Minibinder design review: a cupin domain from Rhodospirillales

The starting design is an 84-residue minibinder set against the edge of a β-sheet in a cupin type-2 domain-containing protein from Rhodospirillales. All structures and outcomes here come from computational prediction of the interface, not from measurement.

Target: MERRSLPGTGASLKHIVIKAGTAAPRHNHPQEQFVIVVEGRALLTCEAGPVDLRPGMVIRFDPGAWHSADFVEDTVLIEVTLNPAG

Starting design: GKSYDIIYDNSKIILILEKEEKPDTVIYTIKIYYGGKLFLTLILLANKPLSKKELAEKIIRMLRIVLEATDDEELKEVIKEILQ

Co-folded model of the target and the binder:
């Protein structure tokens, strides 16, 4: 996992490589988060129901929004997590 | 229910907003076409409907985040054109 901060934003960025068959259990967090799918495929479950995430998709989660994912392929994500608005 | 609307169109770039309202959630999907091809899809999950201004601000914010985060130079150029 590769991590860096975006200058001047209070954001953190994670470059994540995930093996096929991995499950991310249901969770939430107080930070607004953006997930950019670079490669692979994930079946996301969230309050809105299932979302089939593929390369070229970017999904935004409100602060506190729960989600889980099943990674059906080896997947490369970029997660951008922002500090709560204050 | 589902609906959609064209929210930006400048001969090369078309943004299509799809809105699906569910009991406790609204899904906004913004499909960005460049030269007739789907280039980027933005998905916004909200716990309440957003005003046009709020939605536009969030779309711009998402585009700036992607611009800063991606190593794809072609994608960067498309996003820059949208944001200019």
């Amino acid at each position: 996992m590769e991590r860096r901060s975006l200058p001047g934003t209070g954001a953190s960025l994670k470059h994540i490589v995930i093996k096929a068959g991995t499950a991310a259990p249901r969770h939430n967090h107080p930070q607004e988060q953006f997930v950019i799918v670079v490669e692979g495929r994930a079946l996301l479950t969230c309050e809105a129901g299932p979302v089939d995430l593929r390369p070229g998709m970017v999904i935004r989660f409100d602060p506190g929004a729960w989600h889980s994912a099943d990674f059906v392929e080896d997947t490369v994500l970029i997660e951008v997590t922002l500090n709560p608005a204050g | 229910g589902k609906s959609y609307d064209i929210i930006y169109d400048n001969s090369k770039i078309i943004l299509i907003l799809e809105k699906e309202e569910k009991p406790d959630t609204v899904i906004y999907t913004i499909k960005i076409y460049y030269g007739g091809k789907l280039f980027l899809t933005l998905i916004l999950l909200a716990n309440k409907p957003l005003s046009k201004k709020e939605l536009a601000e969030k779309i711009i914010r998402m585009l700036r985040i992607v611009l800063e985060a991606t190593d794809d130079e072609e994608l960067k150029e498309v996003i820059k054109e949208i944001l200019q």

The binder's fourth strand extends the target's sheet, with T41 and I43 hydrogen-bonding to the backbone of target G56, V58 and R60. Binder L45 rests on target C46, I59 and F61, while binder T25 and I27 meet target A48. The binder's first helix lays M62, I65 and V66 over a hydrophobic patch formed by target F34, I36, V58 and V80. Each trial makes swaps in the parent, the best binder so far, and is judged against it.

Trial 1. I27L, L42M and L45E together are predicted to be severely damaging. No reliable pose emerges. L45E would put a carboxylate against target C46, I59 and F61, a plausible cause, though the other swaps also alter contacts, with target A48 and V58.

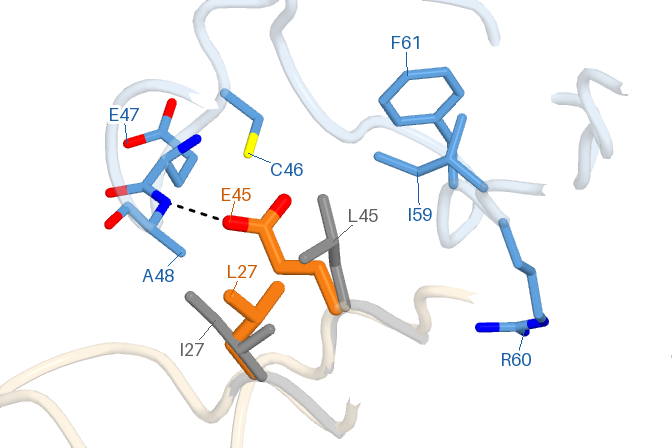
Binder L45E and I27L beside target C46, A48, I59 and F61, with old side chains gray, new ones orange and target residues blue. Only one of the repeated predictions is pictured each time, with dashes for its possible hydrogen bonds; the text goes by what most predictions agree on, which may be fewer bonds.

Trial 2. T25A with R61T is predicted to be tolerated, with no real gain, so the parent stays. Alanine still touches target A48. Threonine keeps the contact with target F34 but gives up the salt bridge to target E32, which binder K58 takes over, perhaps offsetting the loss.

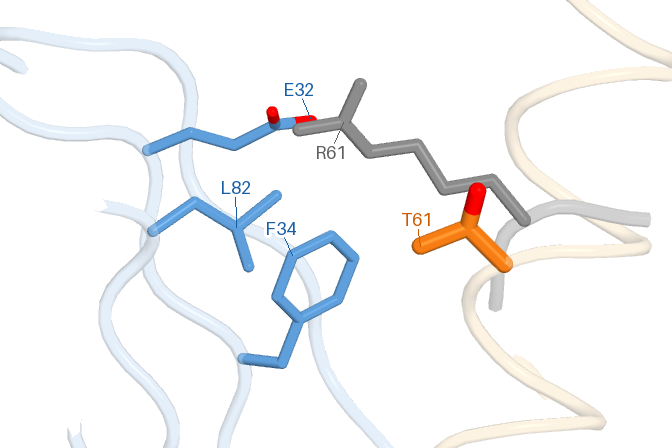
Binder R61T with target E32, F34 and L82.

Trial 3. Pairing R61T with A69L is predicted to be damaging. Leucine reaches target L13, which alanine only grazed, but binder T61 now hardly meets target F34, and binder V66 leaves target I36 and V58. The larger residue may unsettle the helix in this background.

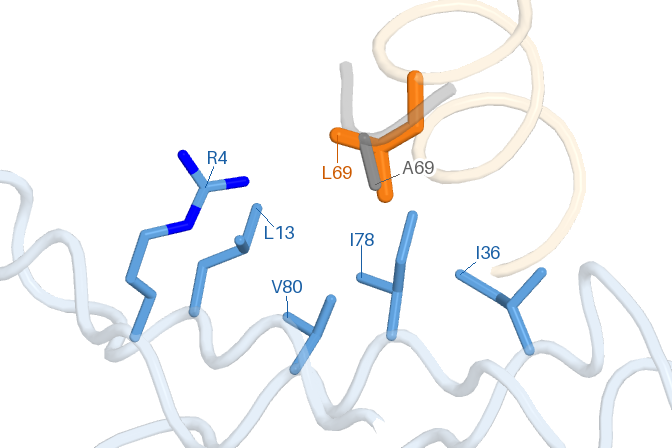
Binder A69L among target L13, I36, I78 and V80.

Trial 4. K58Y and A69E are predicted to be very damaging, leaving the binder's placement uncertain. Tyrosine removes a positive charge near target R60 but adds bulk, and glutamate brings charge toward hydrophobic target L13, I36, I78 and V80. Either could be responsible.

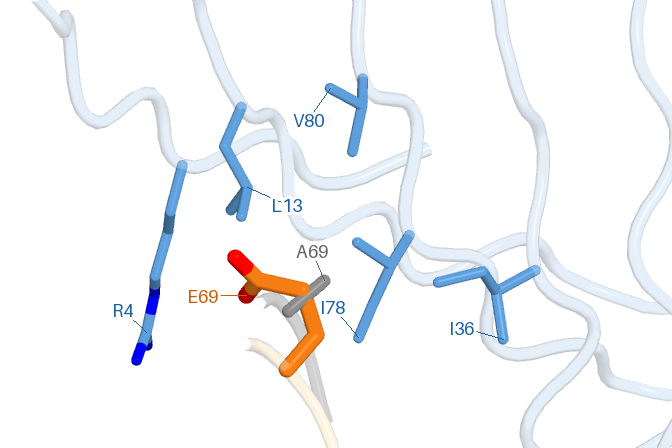
Binder A69E with target R4, L13, I36, I78 and V80.

Trial 5. The combination of L42V and L44I is predicted to be highly damaging. The parent's leucines lie against target V58 and R60, and the variant has no dependable pose. β-branched residues usually suit strands, so the cause is unclear, although valine may be too short to cover target V58.

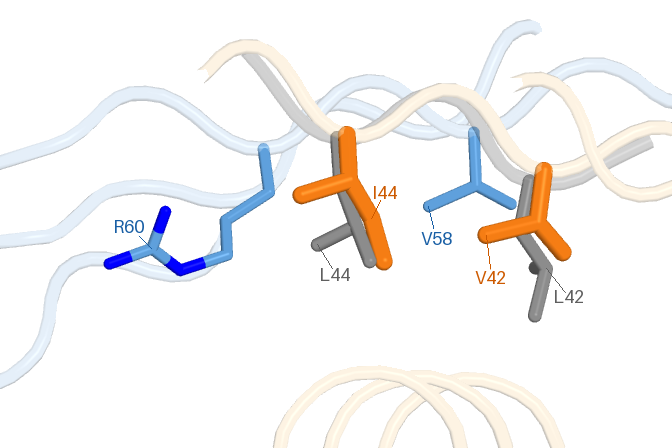
Binder L42V and L44I with target V58 and R60.

Trial 6. L44D plus I65F is predicted to be severely damaging, and the complex cannot be modelled with confidence. Aspartate might pair with target R60, but it is a poor strand former and removes leucine's packing there. Phenylalanine may crowd target F34 and V80, where isoleucine fits.

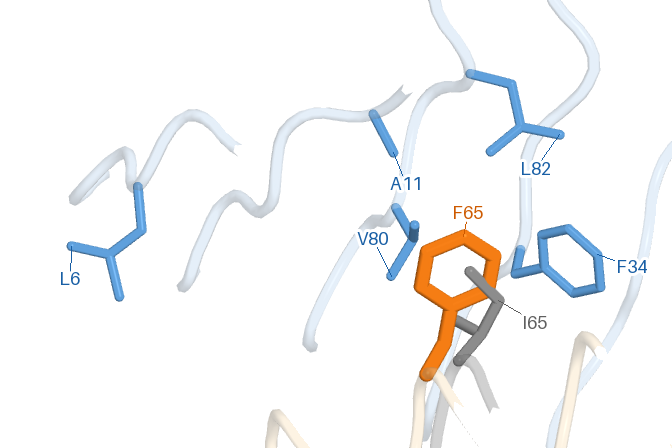
Binder I65F with target F34, V80 and L82.

Trial 7. L45E with V66L is predicted to be strongly damaging. As in trial 1, glutamate replaces the leucine on target C46, I59 and F61, and no trustworthy pose results. The repeat suggests that this site rejects charge, though extra bulk against target I36 and V58 may contribute.

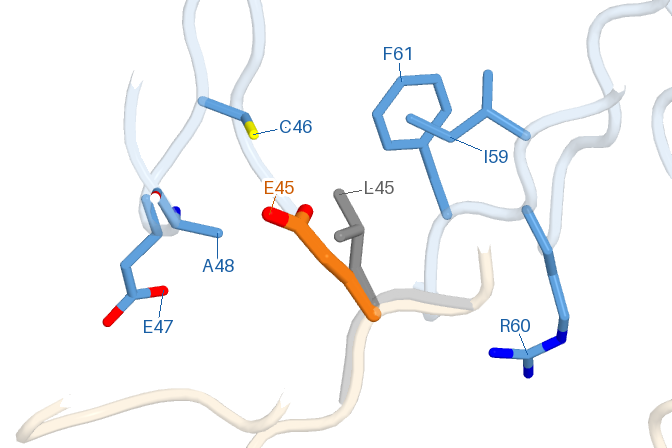
Binder L45E, with the variant laid onto the parent's pose, beside target C46, I59 and F61.

Trial 8. I43L, L44I and K58H are predicted to be advantageous, and this variant becomes the parent. Histidine packs against target R60 and hydrogen-bonds to it, replacing a likely repulsion between like charges. Binder L43 keeps the strand pairing and adds target M57, while binder I44 only brushes target R60. The charge relief is an appealing explanation, but no swap is isolated. L44I is evidently acceptable here, which casts more suspicion on L42V in trial 5.

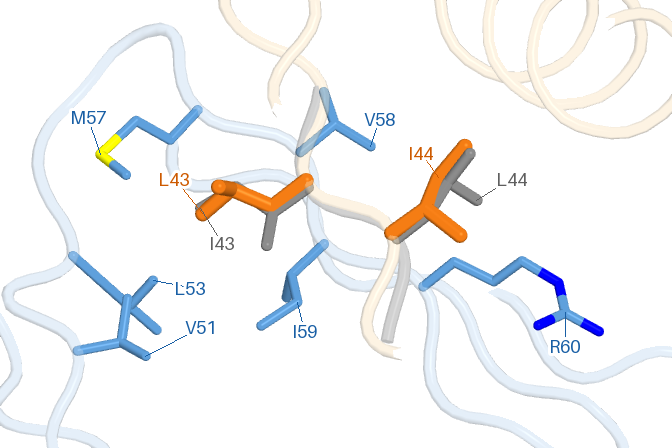
Binder I43L and L44I with target M57, V58, I59 and R60.

Trial 9. Introducing H58W and R61W is predicted to be very damaging. The swaps remove histidine's hydrogen bond to target R60 and arginine's salt bridge to target E32, and no convincing pose remains. Two indoles on neighbouring helical turns may be too large for the space.

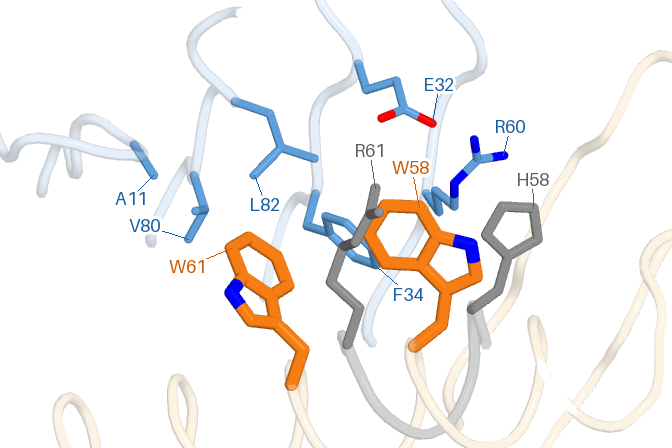
Binder R61W and H58W with target E32, F34, R60 and L82.

Trial 10. I44F, A46I and M62I are predicted to be heavily damaging, although the binder still docks. Binder F44 and I46 both press on target R60. At binder position 62, isoleucine keeps target F34 and V58 but loses methionine's reach to I59 and R60. Binder T25 also leaves target E47 and A48. Contacts gained elsewhere do not compensate, perhaps because the added bulk shifts the fit.

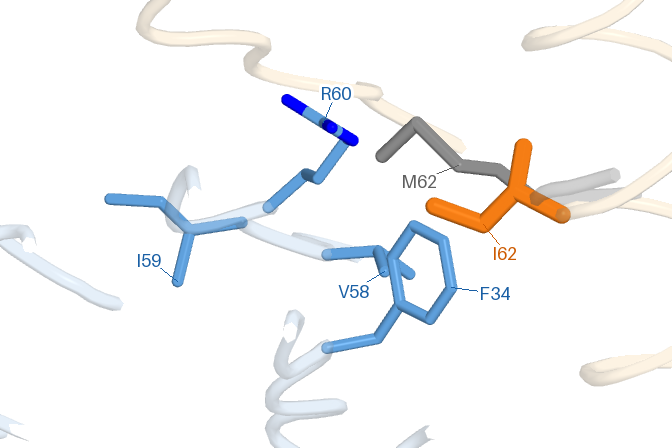
Binder M62I with target F34, V58, I59 and R60.

Trial 11. R61T together with R64K is predicted to be advantageous, and both are carried forward. Threonine holds on to target F34 while giving up E32 and L82. Lysine settles against target L6, where arginine had no stable partner. The salt bridge to target E32 thus seems dispensable, but R61T brought no gain in trials 2 and 3, so the benefit may depend on K64 or the newer parent.

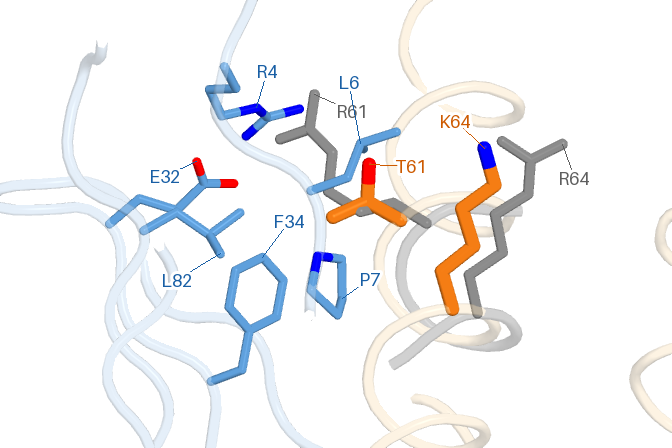
Binder R61T and R64K with target L6, E32, F34 and L82.

Trial 12. L43I and L45I are predicted to be tolerated, leaving the parent in place. Restoring isoleucine at binder position 43 preserves its contacts. Binder I45 adds packing on target C46 and a backbone hydrogen bond to target D62. Binder K22 meanwhile trades its hydrogen bond to target A48 for packing, and the net effect is neutral.

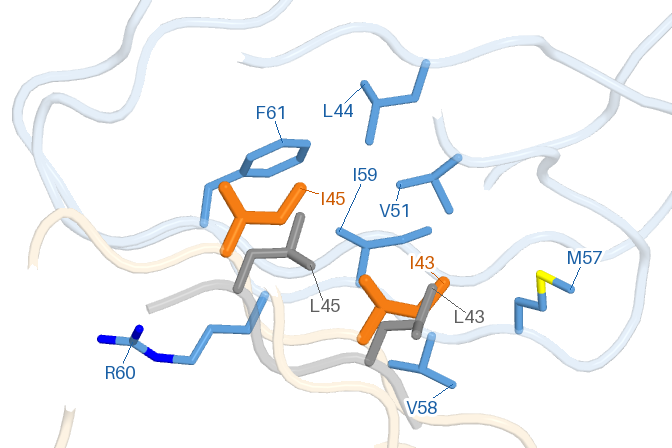
Binder L45I and L43I with target M57, I59, R60 and F61.

Trial 13. Combining T25A with L43I and L45I is predicted to be advantageous, giving a new parent. The isoleucines behave as in trial 12, so T25A makes the difference in this background, though it brought no gain alongside R61T in trial 2. Alanine touches target E47 and A48 just as threonine did, and binder I27 now reaches target G49 as well as C46. The smaller side chain may let this target loop sit closer.

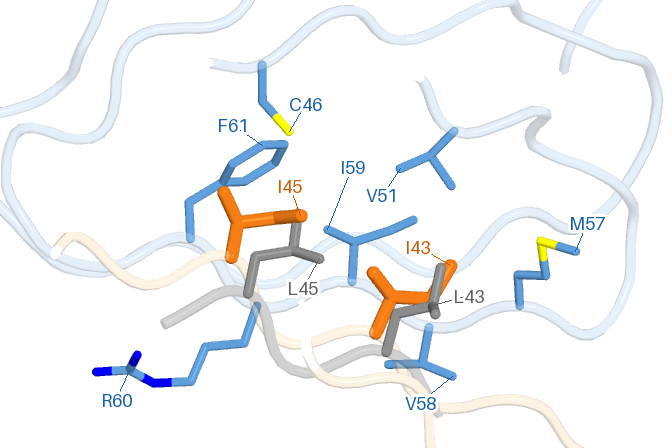
Binder L45I and L43I with target C46, M57, I59 and F61.

Trial 14. E68A with A69L is predicted to be tolerated, and the parent is kept. The salt bridge from binder E68 to target R3 disappears, while leucine gains target L13. These may cancel, or neither may matter much. Set beside trial 3, this suggests that leucine's effect depends on its surroundings.

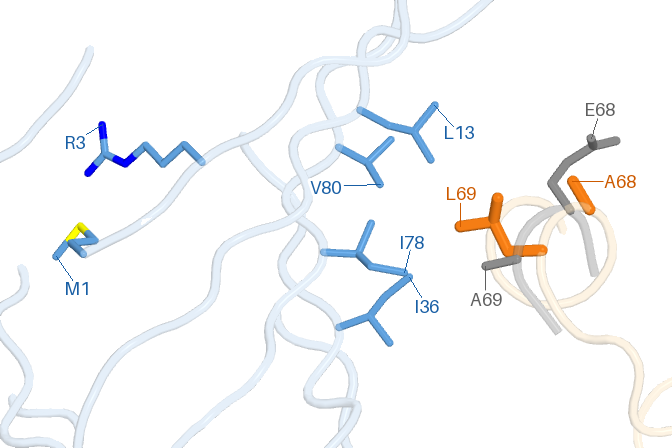
Binder A69L and E68A with target R3, L13, I36 and I78.

Trial 15. V26A and F39Y are predicted to be tolerated, changing too little to be adopted. Binder position 26 only skims target A48 with either side chain, and neither aromatic at 39 has a lasting target contact. Both appear peripheral.

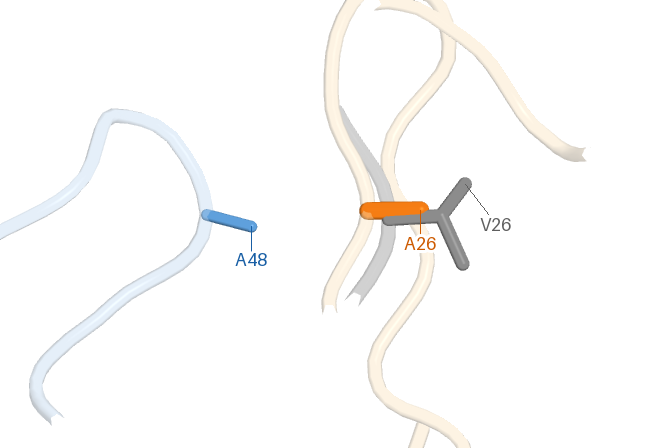
Binder V26A beside target A48.

Trial 16. A25Y, T61V and M62W are predicted to be severely damaging, with no credible pose. Tyrosine puts a large ring where alanine meets target E47 and A48. Tryptophan replaces a flexible methionine fitted among target F34, V58, I59 and R60. Crowding at either site seems a likelier cause than valine, which is about the size of threonine.

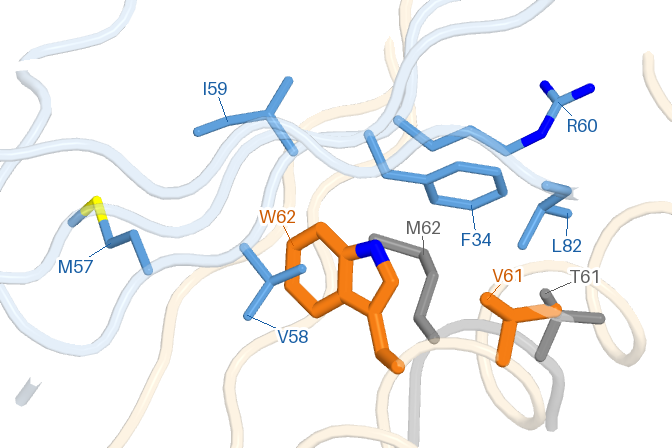
Binder M62W and T61V, with the variant laid onto the parent's pose, beside target F34, V58, I59 and R60.

Trial 17. The set E20I, I43Q and I45Q is predicted to be very damaging, and the docking becomes unreliable. Binder E20 scarcely touches target A48, whereas the isoleucines cover target C46, M57, I59 and F61. Polar amides probably suit that surface poorly, even though glutamine's backbone could still pair.

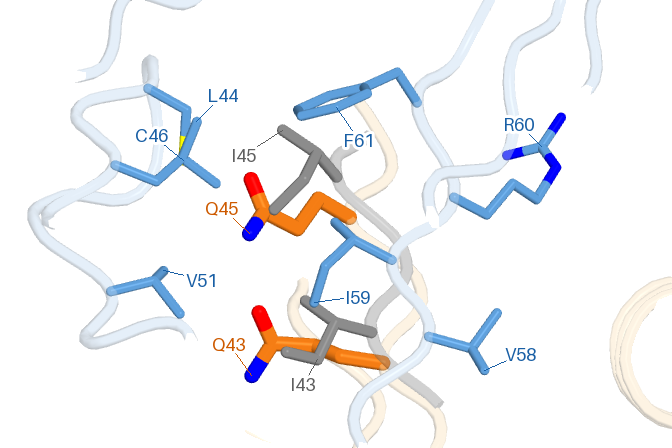
Binder I45Q and I43Q with target C46, V58, I59 and F61.

The best design overall comes from trial 13. It carries T25A, L44I, L45I, K58H, R61T and R64K, with position 43 back at isoleucine. Its interface is confidently modelled and predicted to be far better than the starting one.

Final design: GKSYDIIYDNSKIILILEKEEKPDAVIYTIKIYYGGKLFLTLIIIANKPLSKKELAEHIITMLKIVLEATDDEELKEVIKEILQ

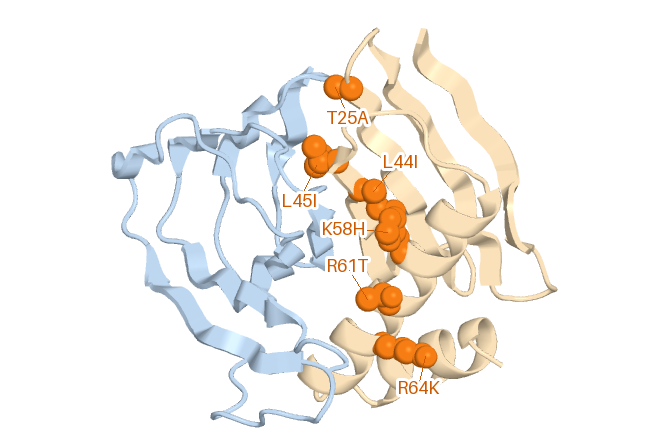
The whole final complex, with the target pale blue, the binder pale orange and side chains that differ from the start as orange spheres.

The predictions favor a binder strand that pairs with the target's backbone from G56 to D62. Binder positions 43 and 45 want isoleucine or leucine over target C46, M57, I59 and F61, with leucine kept at 42 against target V58. Near the target's E47 to G49 loop, the preferred binder arrangement is a small residue at 25 beside isoleucine at 27.

On the binder helix, the models favor M62 and I65 over the patch around target F34, a compact threonine at 61, and histidine at 58 facing target R60. Salt bridges to target E32 and R3 appear optional. The changes to avoid are charged or polar residues on the hydrophobic contacts, particularly at binder position 45, and large aromatics at 25, 44, 58, 61, 62 or 65. Since every trial combines swaps, these single-position preferences remain inferences.